# Interface mutations in an antibody Fv designed against a STAS domain protein

Target, a STAS domain-containing protein from Oceanospirillales: MNTVEVTAPGKIALKGAVDVDTAAELEVAGMALIDSQVSPLWEVDLSAVTRADSAALALLLSWMRDAGNKQIGLTFTGFPDELMALAGVCGVDSLLPMA

Starting Fv: VH: QVQLVQSGAEVKKPGSSVKVSCKASGYTFTDYYMHWVRQAPGQGLEWIGYIDPKNGKTEYNQKFKDKATITADESTNTAYMELSSLRSEDTAVYYCARQAITDSYWGQGTLVTVSS VL: DIQMTQSPSTLSASVGDRVTITCSASSSISQLHWYQQKPGKAPKLLIYTISNLASGVPARFSGSGSGTEFTLTISSLQPDDFATYYCHQSHSDPRTFGQGTKVEVK

Here is the predicted structure of the unmutated complex.
């Protein structure tokens, strides 16, 4: 099972498998949640992500771009080791603010 | 190539209203919030609020909540700010701005002068 | 509301000087930006998110800080740098600016 949901004001959690099969719907859903509240700063909790590939990285970068266009800051917590390694290999780890 | 072009300077009497326009070009209007910021003569910058042009959602600094009304017209890529019940202390340059985290584009400013 | 207090209000400096401007926030923030404004012109973004140079901004500009205390540094002042500088927070609504620091010719 995979979901994105608001867990507290200004906080969303991404859960389950985030891969080529799931990322597109999760990206749209997550951005809709961010857009549904007036908050210039959001925490994205990734601690419940069970699988991630390059589509997950693309999802996070897309959220960063979309939120950033609106001067909404994102920070990430619970970053999975495999996704962190992939971000490093792709040279984008510095673009993903960690809390 | 991003441009924000604002309407011209206005001279208004106390108690009247004014509507400032900000026409955007060179980017996808609905992907960014449009902010409004004012600067009284010789003073600093004050954030008024923003609009999400995609859905019309607004947020205001409480100081301006009864003074300013921010709108947008997607069909013309134009944002507007109306100031009501003008007072002399509303005399300022008013800017529209596309403020993103990594970049910022501002209109040229619109001087609104309120005098009797 | 998060109050942003800059110091000094005015700073007289010469070309080649190291210039330091501070910004103090009334509570801890993580989204702090610096703007430059010249007379009759709109503000220009210099530094975003504390320490990142905006595109086209010379390397002599740098930002640092955390929590409530932030600094903009110009390592060697150039003629183009005489301007007013503002810190800006986008951590919490309402967004707020510092009162500004005017850097002027000594």
């Amino acid at each position: 099972m995979n979901t994105v949901e608001v867990t507290a004001p200004g906080k969303i959690a991404l859960k389950g498998a985030v891969d080529v099969d799931t990322a597109a719907e999760l990206e749209v859903a997550g951005m809709a949640l961010i857009d549904s509240q007036v908050s210039p700063l959001w925490e994205v909790d990734l601690s419940a992500v069970t699988r991630a590939d390059s589509a997950a990285l693309a999802l996070l970068l897309s959220w960063m771009r979309d939120a950033g266009n609106k001067q909404i800051g994102l920070t990430f917590t619970g970053f999975p080791d495999e996704l962190m390694a992939l971000a490093g290999v792709c040279g984008v780890d510095s673009l993903l603010p960690m809390a | 190539q991003v441009q924000l072009v604002q309407s011209g300077a206005e001279v208004k009497k106390p108690g009247s209203s004014v509507k400032v326009s900000c026409k955007a070009s060179g980017y996808t209007f609905t992907d960014y919030y449009m902010h409004w910021v004012r600067q009284a003569p010789g003073q600093g910058l004050e954030w008024i609020g923003y609009i999400d042009p995609k859905n019309g959602k607004t947020e205001y600094n409480q100081k301006f909540k009864d003074k300013a009304t921010i709108t947008a017209d997607e069909s013309t890529n134009t944002a507007y700010m109306e100031l009501s019940s003008l007072r002399s202390e509303d005399t300022a340059v008013y800017y529209c701005a596309r403020q993103a985290i990594t970049d910022s584009y501002w209109g040229q400013g619109t001087l609104v002068t309120v005098s009797s | 509301d998060i109050q942003m207090t800059q110091s000094p209000s005015t700073l007289s400096a010469s070309v080649g000087d190291r210039v330091t401007i501070t910004c103090s926030a009334s509570s801890s923030i993580s989204q702090l930006h610096w703007y430059q404004q010249k007379p009759g012109k709109a503000p220009k973004l210099l530094i975003y998110t504390i320490s990142n140079l905006a595109s086209g901004v010379p390397a002599r500009f740098s930002g640092s800080g955390s929590g409530t205390e932030f600094t903009l540094t110009i390592s060697s002042l150039q003629p183009d740098d005489f301007a007013t500088y503002y810190c800006h927070q986008s951590h919490s609504d309402p967004r707020t600016f510092g009162q500004g620091t005017k850097v002027e010719v000594k």

The site comprises target D35, G68, N69 and K70 in helices, L41 and G73 in strands, and Q37, V38, P40, Q71 and I72 in loops. In the starting model, the heavy chain (HC) covers the target's G68–I72 stretch with CDR-H1 and CDR-H3, while CDR-H2 faces target D35, V38 and K70. The light chain (LC) reaches target P40, L41 and Q71 through CDR-L3. Residues are numbered sequentially along each chain.

All structures and effects of mutation described here are computed, not measured. Each design is compared with its parent, the best sequence up to that point.

## Design 1: HC Y32K/D52E

The predicted grip of the HC Y32K/D52E variant on the target loosens sharply. In the parent, HC Y32 of CDR-H1 packs against target N69, and HC D52 of CDR-H2 lies near the similarly charged target D35. The variant has no reliable pose, so its contacts are unknown. Lysine may be a poor substitute for a flat ring against N69, but the two mutations cannot be separated here.

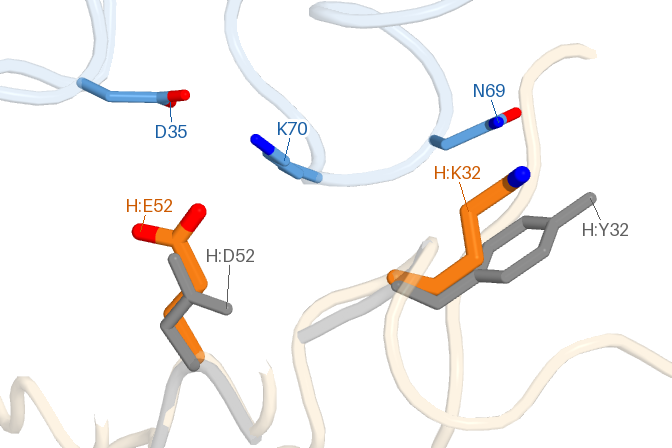
HC Y32K/D52E overlaid on the parent pose near target D35, N69 and K70, with old side chains in gray, new ones in orange and target residues in blue. Here and below, any dashes link polar atoms that lie close in one sampled model; the text goes by what most predictions agree on, which may be fewer bonds.

## Design 2: HC Y33K/LC D93E

Following HC Y33K/LC D93E, the Fv is expected to bind far less tightly. HC Y33 of CDR-H1 originally rests on target K70 and I72, and LC D93 of CDR-L3 on target P40. No dependable complex emerges for the variant. Replacing an aromatic ring with a positive charge beside K70 is plausibly unfavorable, although the longer LC glutamate may contribute.

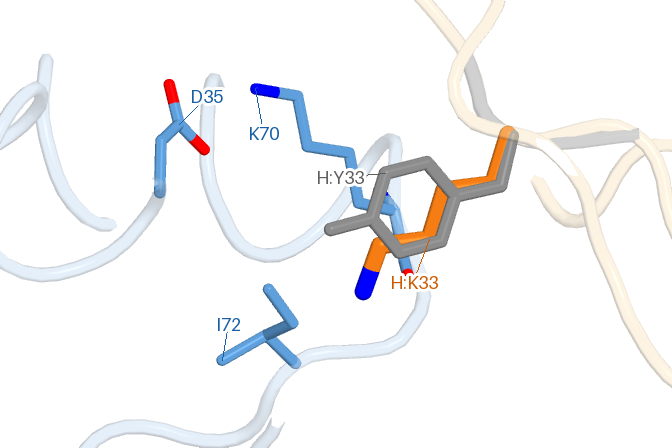
HC Y33K overlaid on the parent pose, with target D35, K70 and I72.

## Design 3: LC S92I/R95L

Predicted binding after LC S92I/R95L is much weaker. Both positions lie in CDR-L3. LC I92 only grazes target P40, as the serine does. LC R95 hydrogen-bonds to target Q71 in the parent, whereas leucine has no polar group to offer and hardly reaches it. The pair thus adds hydrophobic bulk without gaining any real packing.

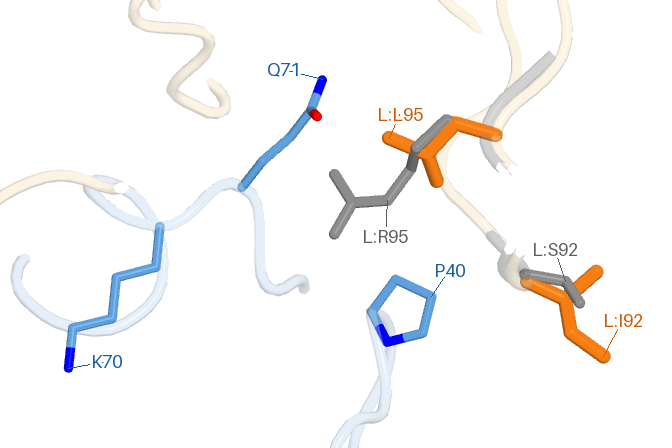
LC S92I/R95L with target P40, K70 and Q71.

## Design 4: HC I101L/LC S90L

Variant HC I101L/LC S90L shows a large loss of predicted affinity. HC L101, in CDR-H3, keeps the main-chain hydrogen bond and packing with target G68, but leans on target G73 instead of Q71. LC L90, in CDR-L3, packs on Q71 as the serine does, and HC D52 is no longer close to target D35. These modest changes do not readily explain so large a loss.

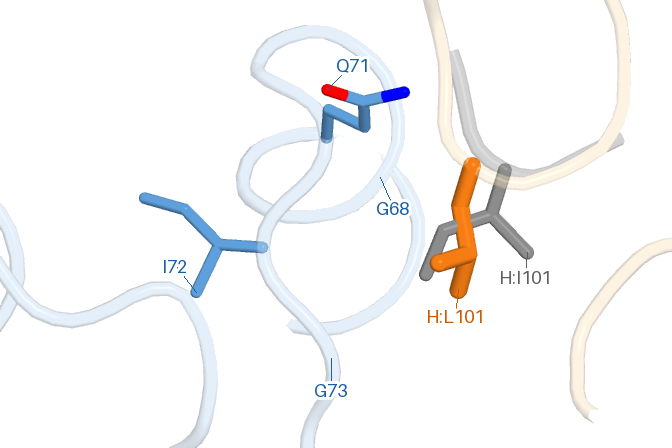
HC I101L with target G68, Q71, I72 and G73.

## Design 5: LC R95F

The modelled grip of the LC R95F variant loosens greatly, and the Fv cannot be placed with confidence. This single mutation shows that phenylalanine cannot stand in for the arginine that hydrogen-bonds to target Q71. Together with design 3, it suggests that a hydrophobic side chain is ill suited to this polar spot.

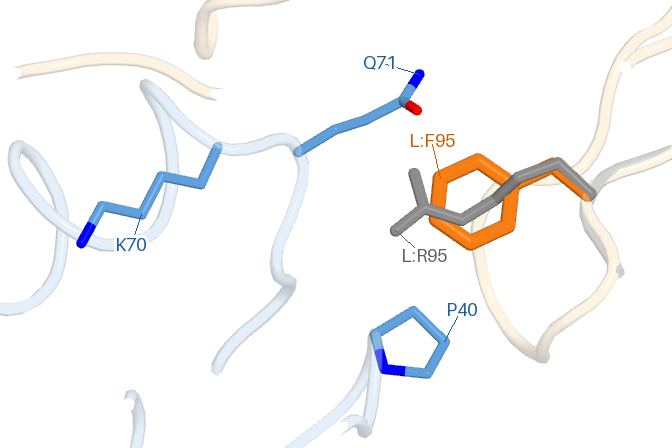
LC R95F overlaid on the parent pose, with target P40, K70 and Q71.

## Design 6: HC D31E/Y33F

Following HC D31E/Y33F, the Fv is predicted to bind much less tightly. In the parent's CDR-H1, HC D31 only brushes target N69 and K70, while HC Y33 packs on target K70 and I72. Both mutations are conservative, yet no reliable pose remains. The tyrosine hydroxyl may matter, or the longer acid may be poorly accommodated.

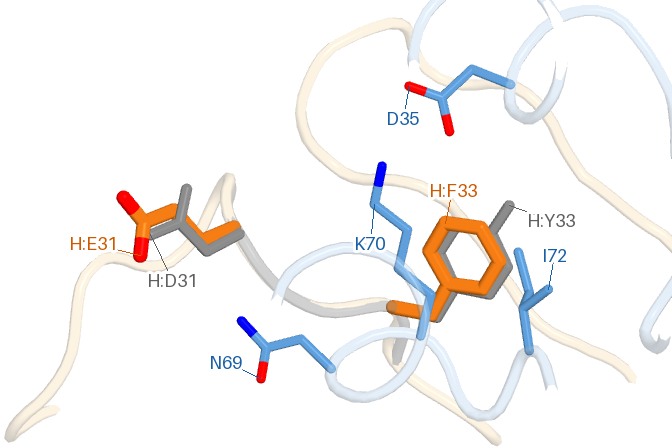
HC D31E/Y33F overlaid on the parent pose, with target D35, N69, K70 and I72.

## Design 7: HC D52E

Computed binding after HC D52E is weaker. The longer side chain forms a salt bridge with target K70 but stays close to the negative charge of target D35. Repulsion, or the cost of ordering a more flexible side chain, may outweigh the new pairing. The loss is smaller than in design 1, implying that HC Y32K adds a penalty there.

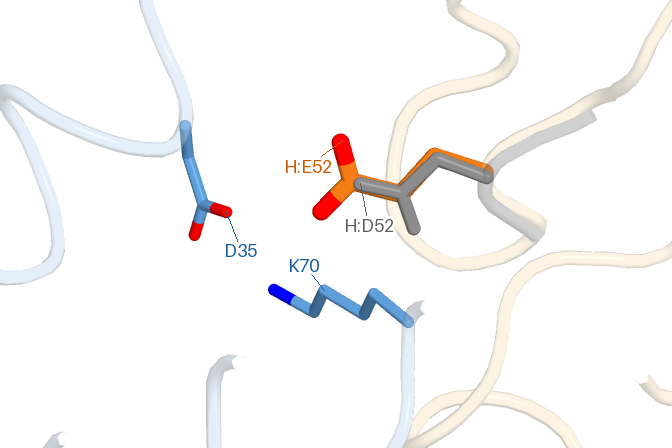
HC D52E with target D35 and K70.

## Design 8: HC Y32H/Q99T

Variant HC Y32H/Q99T loses predicted affinity. HC H32 preserves the packing on target N69 and adds a hydrogen bond to its backbone. In CDR-H3, HC T99 remains at the fringe of target N69, K70 and Q71, like the glutamine it replaces. The contacts do not account for the decline.

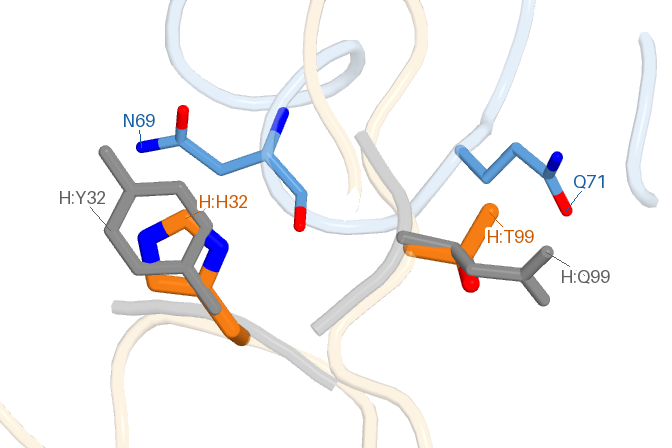
HC Y32H/Q99T with target N69 and Q71.

## Design 9: HC Y32D/A100I

The grip of the HC Y32D/A100I variant is predicted to loosen markedly. HC Y32 and the CDR-H3 residue HC A100 both pack on target N69 in the parent. In the variant the Fv shifts, leaving HC D32 just skimming target R65 and HC I100 skimming target G68. HC K57 loses its hydrogen bond to the target D35 backbone, and HC I101 its packing on target Q71. Removing a ring while enlarging its neighbor probably spoils the fit around N69.

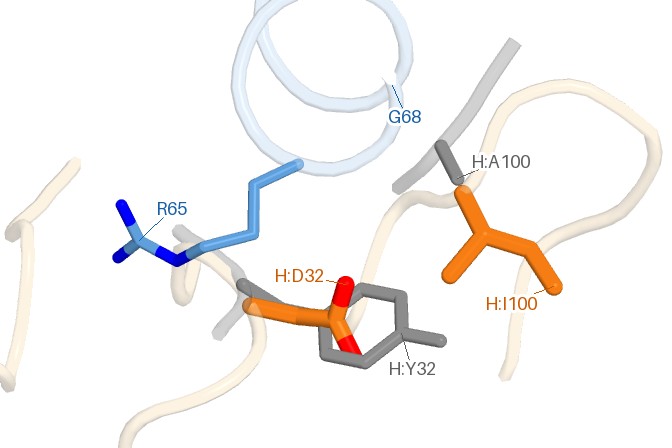
HC Y32D/A100I with target R65 and G68, with the parent Fv overlaid on the new pose.

## Design 10: HC Y32F/LC S92D

Following HC Y32F/LC S92D, the Fv is expected to bind about as tightly as the parent. HC F32 packs on target N69 as tyrosine does, and LC D92 stays marginal to target P40. The ring therefore seems more important than the hydroxyl at HC 32. With no clear gain, the starting sequence remains the parent.

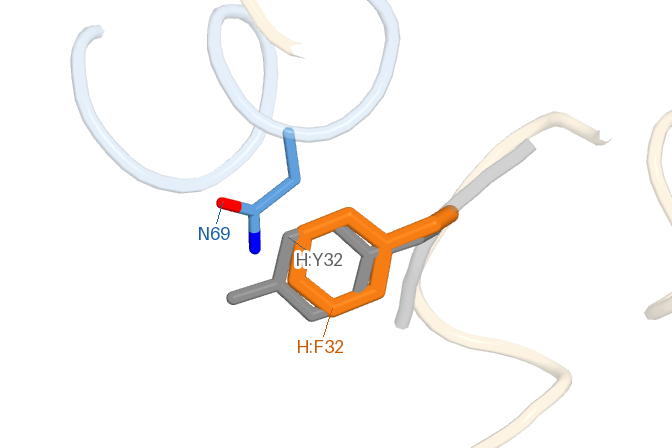
HC Y32F with target N69.

## Design 11: HC I101F/LC S92T

Predicted binding after HC I101F/LC S92T is stronger. HC F101 retains the main-chain hydrogen bond to target G68 and the packing on G68 and Q71, and extends across target I72 and G73. Glycines leave the backbone exposed, which suits a broad, flat ring. LC T92 still makes only glancing contact with target P40, so phenylalanine is the likelier source of the gain, though it is not tested alone. Both mutations are carried forward.

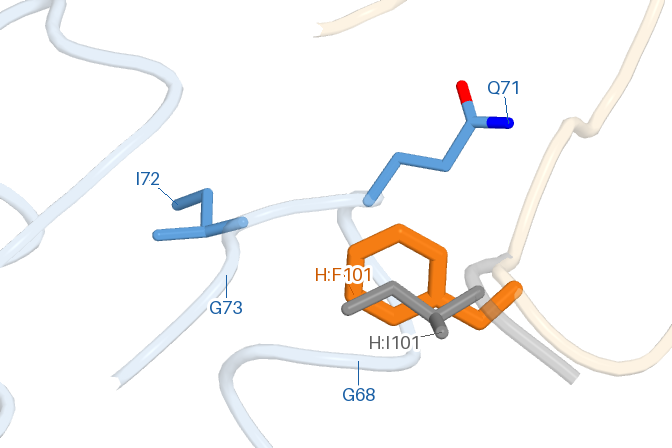
HC I101F with target G68, Q71, I72 and G73.

## Design 12: HC Q99M/LC S90T

Variant HC Q99M/LC S90T has lower predicted affinity than the new parent. HC Q99 and LC S90 touch the target only lightly in that parent, whereas both replacements pack on target Q71. More contact is not necessarily better: the two may crowd a polar residue that HC F101 and LC R95 already engage. The parent is unchanged.

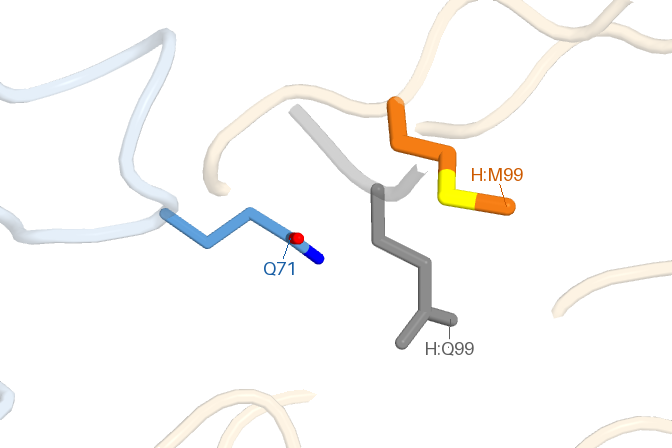
HC Q99M with target Q71.

## Design 13: LC P94Q

The modelled grip of the LC P94Q variant tightens. Neither proline nor glutamine at this CDR-L3 position makes a lasting target contact, but the adjacent LC D93 gains packing on target V38. Because proline restricts the backbone, its removal may let the loop settle against the target. This design becomes the parent.

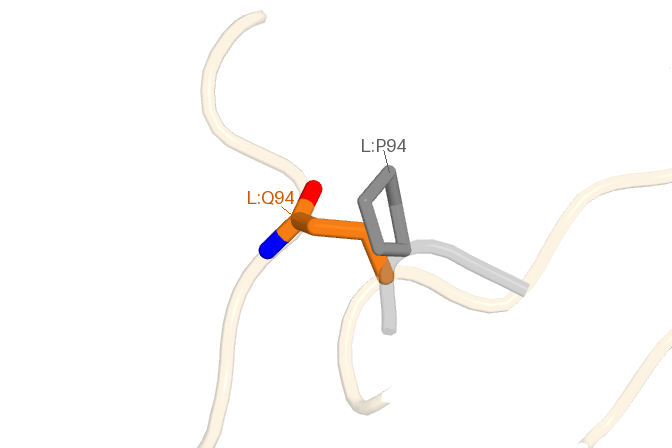
LC P94Q, with no target residue near enough to be drawn.

## Design 14: HC Y32R/LC T92V

Following HC Y32R/LC T92V, the Fv is predicted to bind far less tightly, and its pose becomes uncertain. Valine removes a hydroxyl from a position that scarcely meets target P40, while arginine replaces the ring packed on target N69. The resemblance to design 1 points toward a poor fit for long, positive side chains at HC 32, without excluding an LC effect.

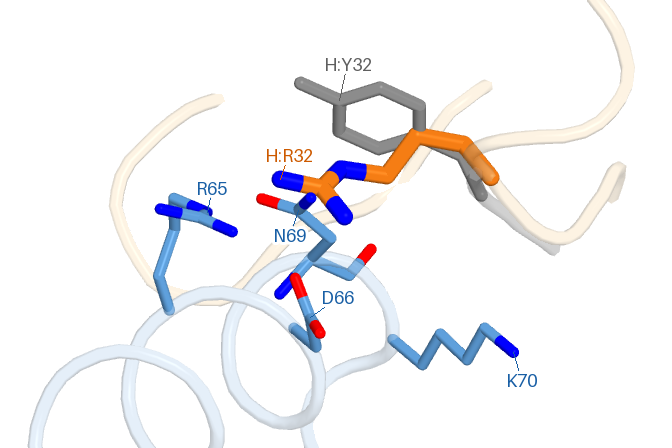
HC Y32R overlaid on the parent pose, with target R65, D66, N69 and K70.

## Design 15: HC Q99M/LC D93S

Computed binding after HC Q99M/LC D93S is stronger. Here HC M99, like the glutamine, only brushes target N69, K70 and Q71, and LC S93 keeps the packing on target V38. A small neutral residue may suit that hydrophobic surface better than aspartate. LC R95 loses its hydrogen bond to Q71, so the contacts alone do not explain the gain. HC Q99M also appears in design 12, suggesting that its partner mutation or background matters. Both mutations enter the parent.

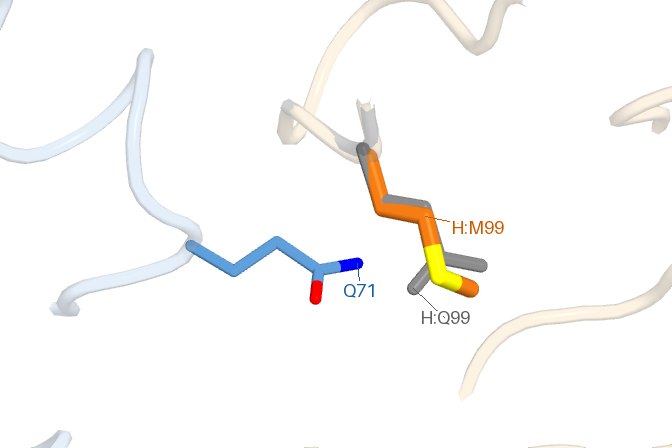
HC Q99M with target Q71.

## Design 16: HC Y32I/LC R95Q

Variant HC Y32I/LC R95Q suffers a large drop in predicted affinity and yields no trustworthy pose. It removes the ring against target N69 along with an arginine that now only grazes target P40, K70 and Q71. Either could be responsible, given earlier results at both positions. The parent is retained.

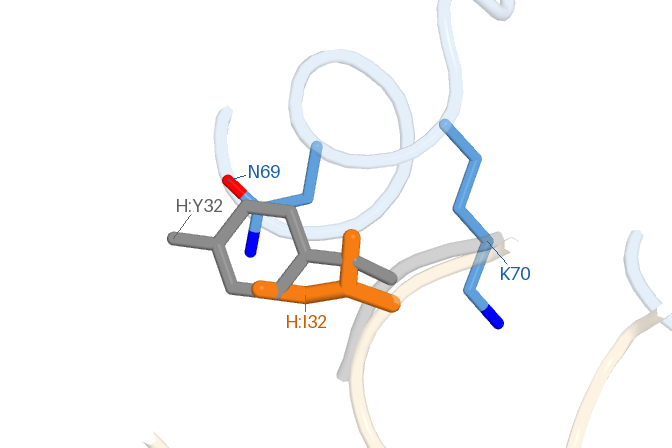
HC Y32I overlaid on the parent pose, with target N69 and K70.

## Final sequence and preferences of the site

The best overall is design 15, which carries HC Q99M/I101F and LC S92T/D93S/P94Q. Its interface is modelled with confidence, and its predicted binding is much stronger than that of the starting Fv.

Final Fv: VH: QVQLVQSGAEVKKPGSSVKVSCKASGYTFTDYYMHWVRQAPGQGLEWIGYIDPKNGKTEYNQKFKDKATITADESTNTAYMELSSLRSEDTAVYYCARMAFTDSYWGQGTLVTVSS VL: DIQMTQSPSTLSASVGDRVTITCSASSSISQLHWYQQKPGKAPKLLIYTISNLASGVPARFSGSGSGTEFTLTISSLQPDDFATYYCHQSHTSQRTFGQGTKVEVK

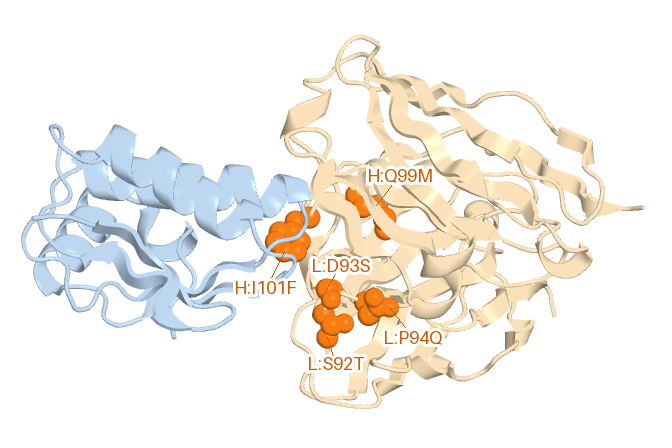
The final complex, with the target in pale blue, the Fv in pale orange and mutated side chains as orange spheres.

The predictions favor aromatic cover over target G68–G73: phenylalanine at HC 101, anchored by its main-chain hydrogen bond to G68, tyrosine or phenylalanine at HC 32 against N69, and tyrosine at HC 33 against K70. Alanine at HC 100 and serine at LC 90 appear best left small, although most of this evidence comes from paired mutations.

In CDR-H2, the predictions prefer aspartate to glutamate at HC 52, and it forms a salt bridge with target K70 in the final model. HC K57 hydrogen-bonds to the backbone of target D35 and Q37 and joins HC E59 on target V38. LC Q31 hydrogen-bonds to the backbone of target Q71 and G73 and joins LC H91 on target L41. These four supporting positions are untested by mutation.

In CDR-L3, the predictions favor serine at LC 93 against target V38, glutamine over proline at LC 94, and arginine at LC 95 despite its slight final contact. They argue against non-aromatic residues at HC 32, hydrophobic replacements at LC 95, added bulk at LC 90 beside target Q71, and assuming that an extra hydrogen bond or salt bridge will improve a design.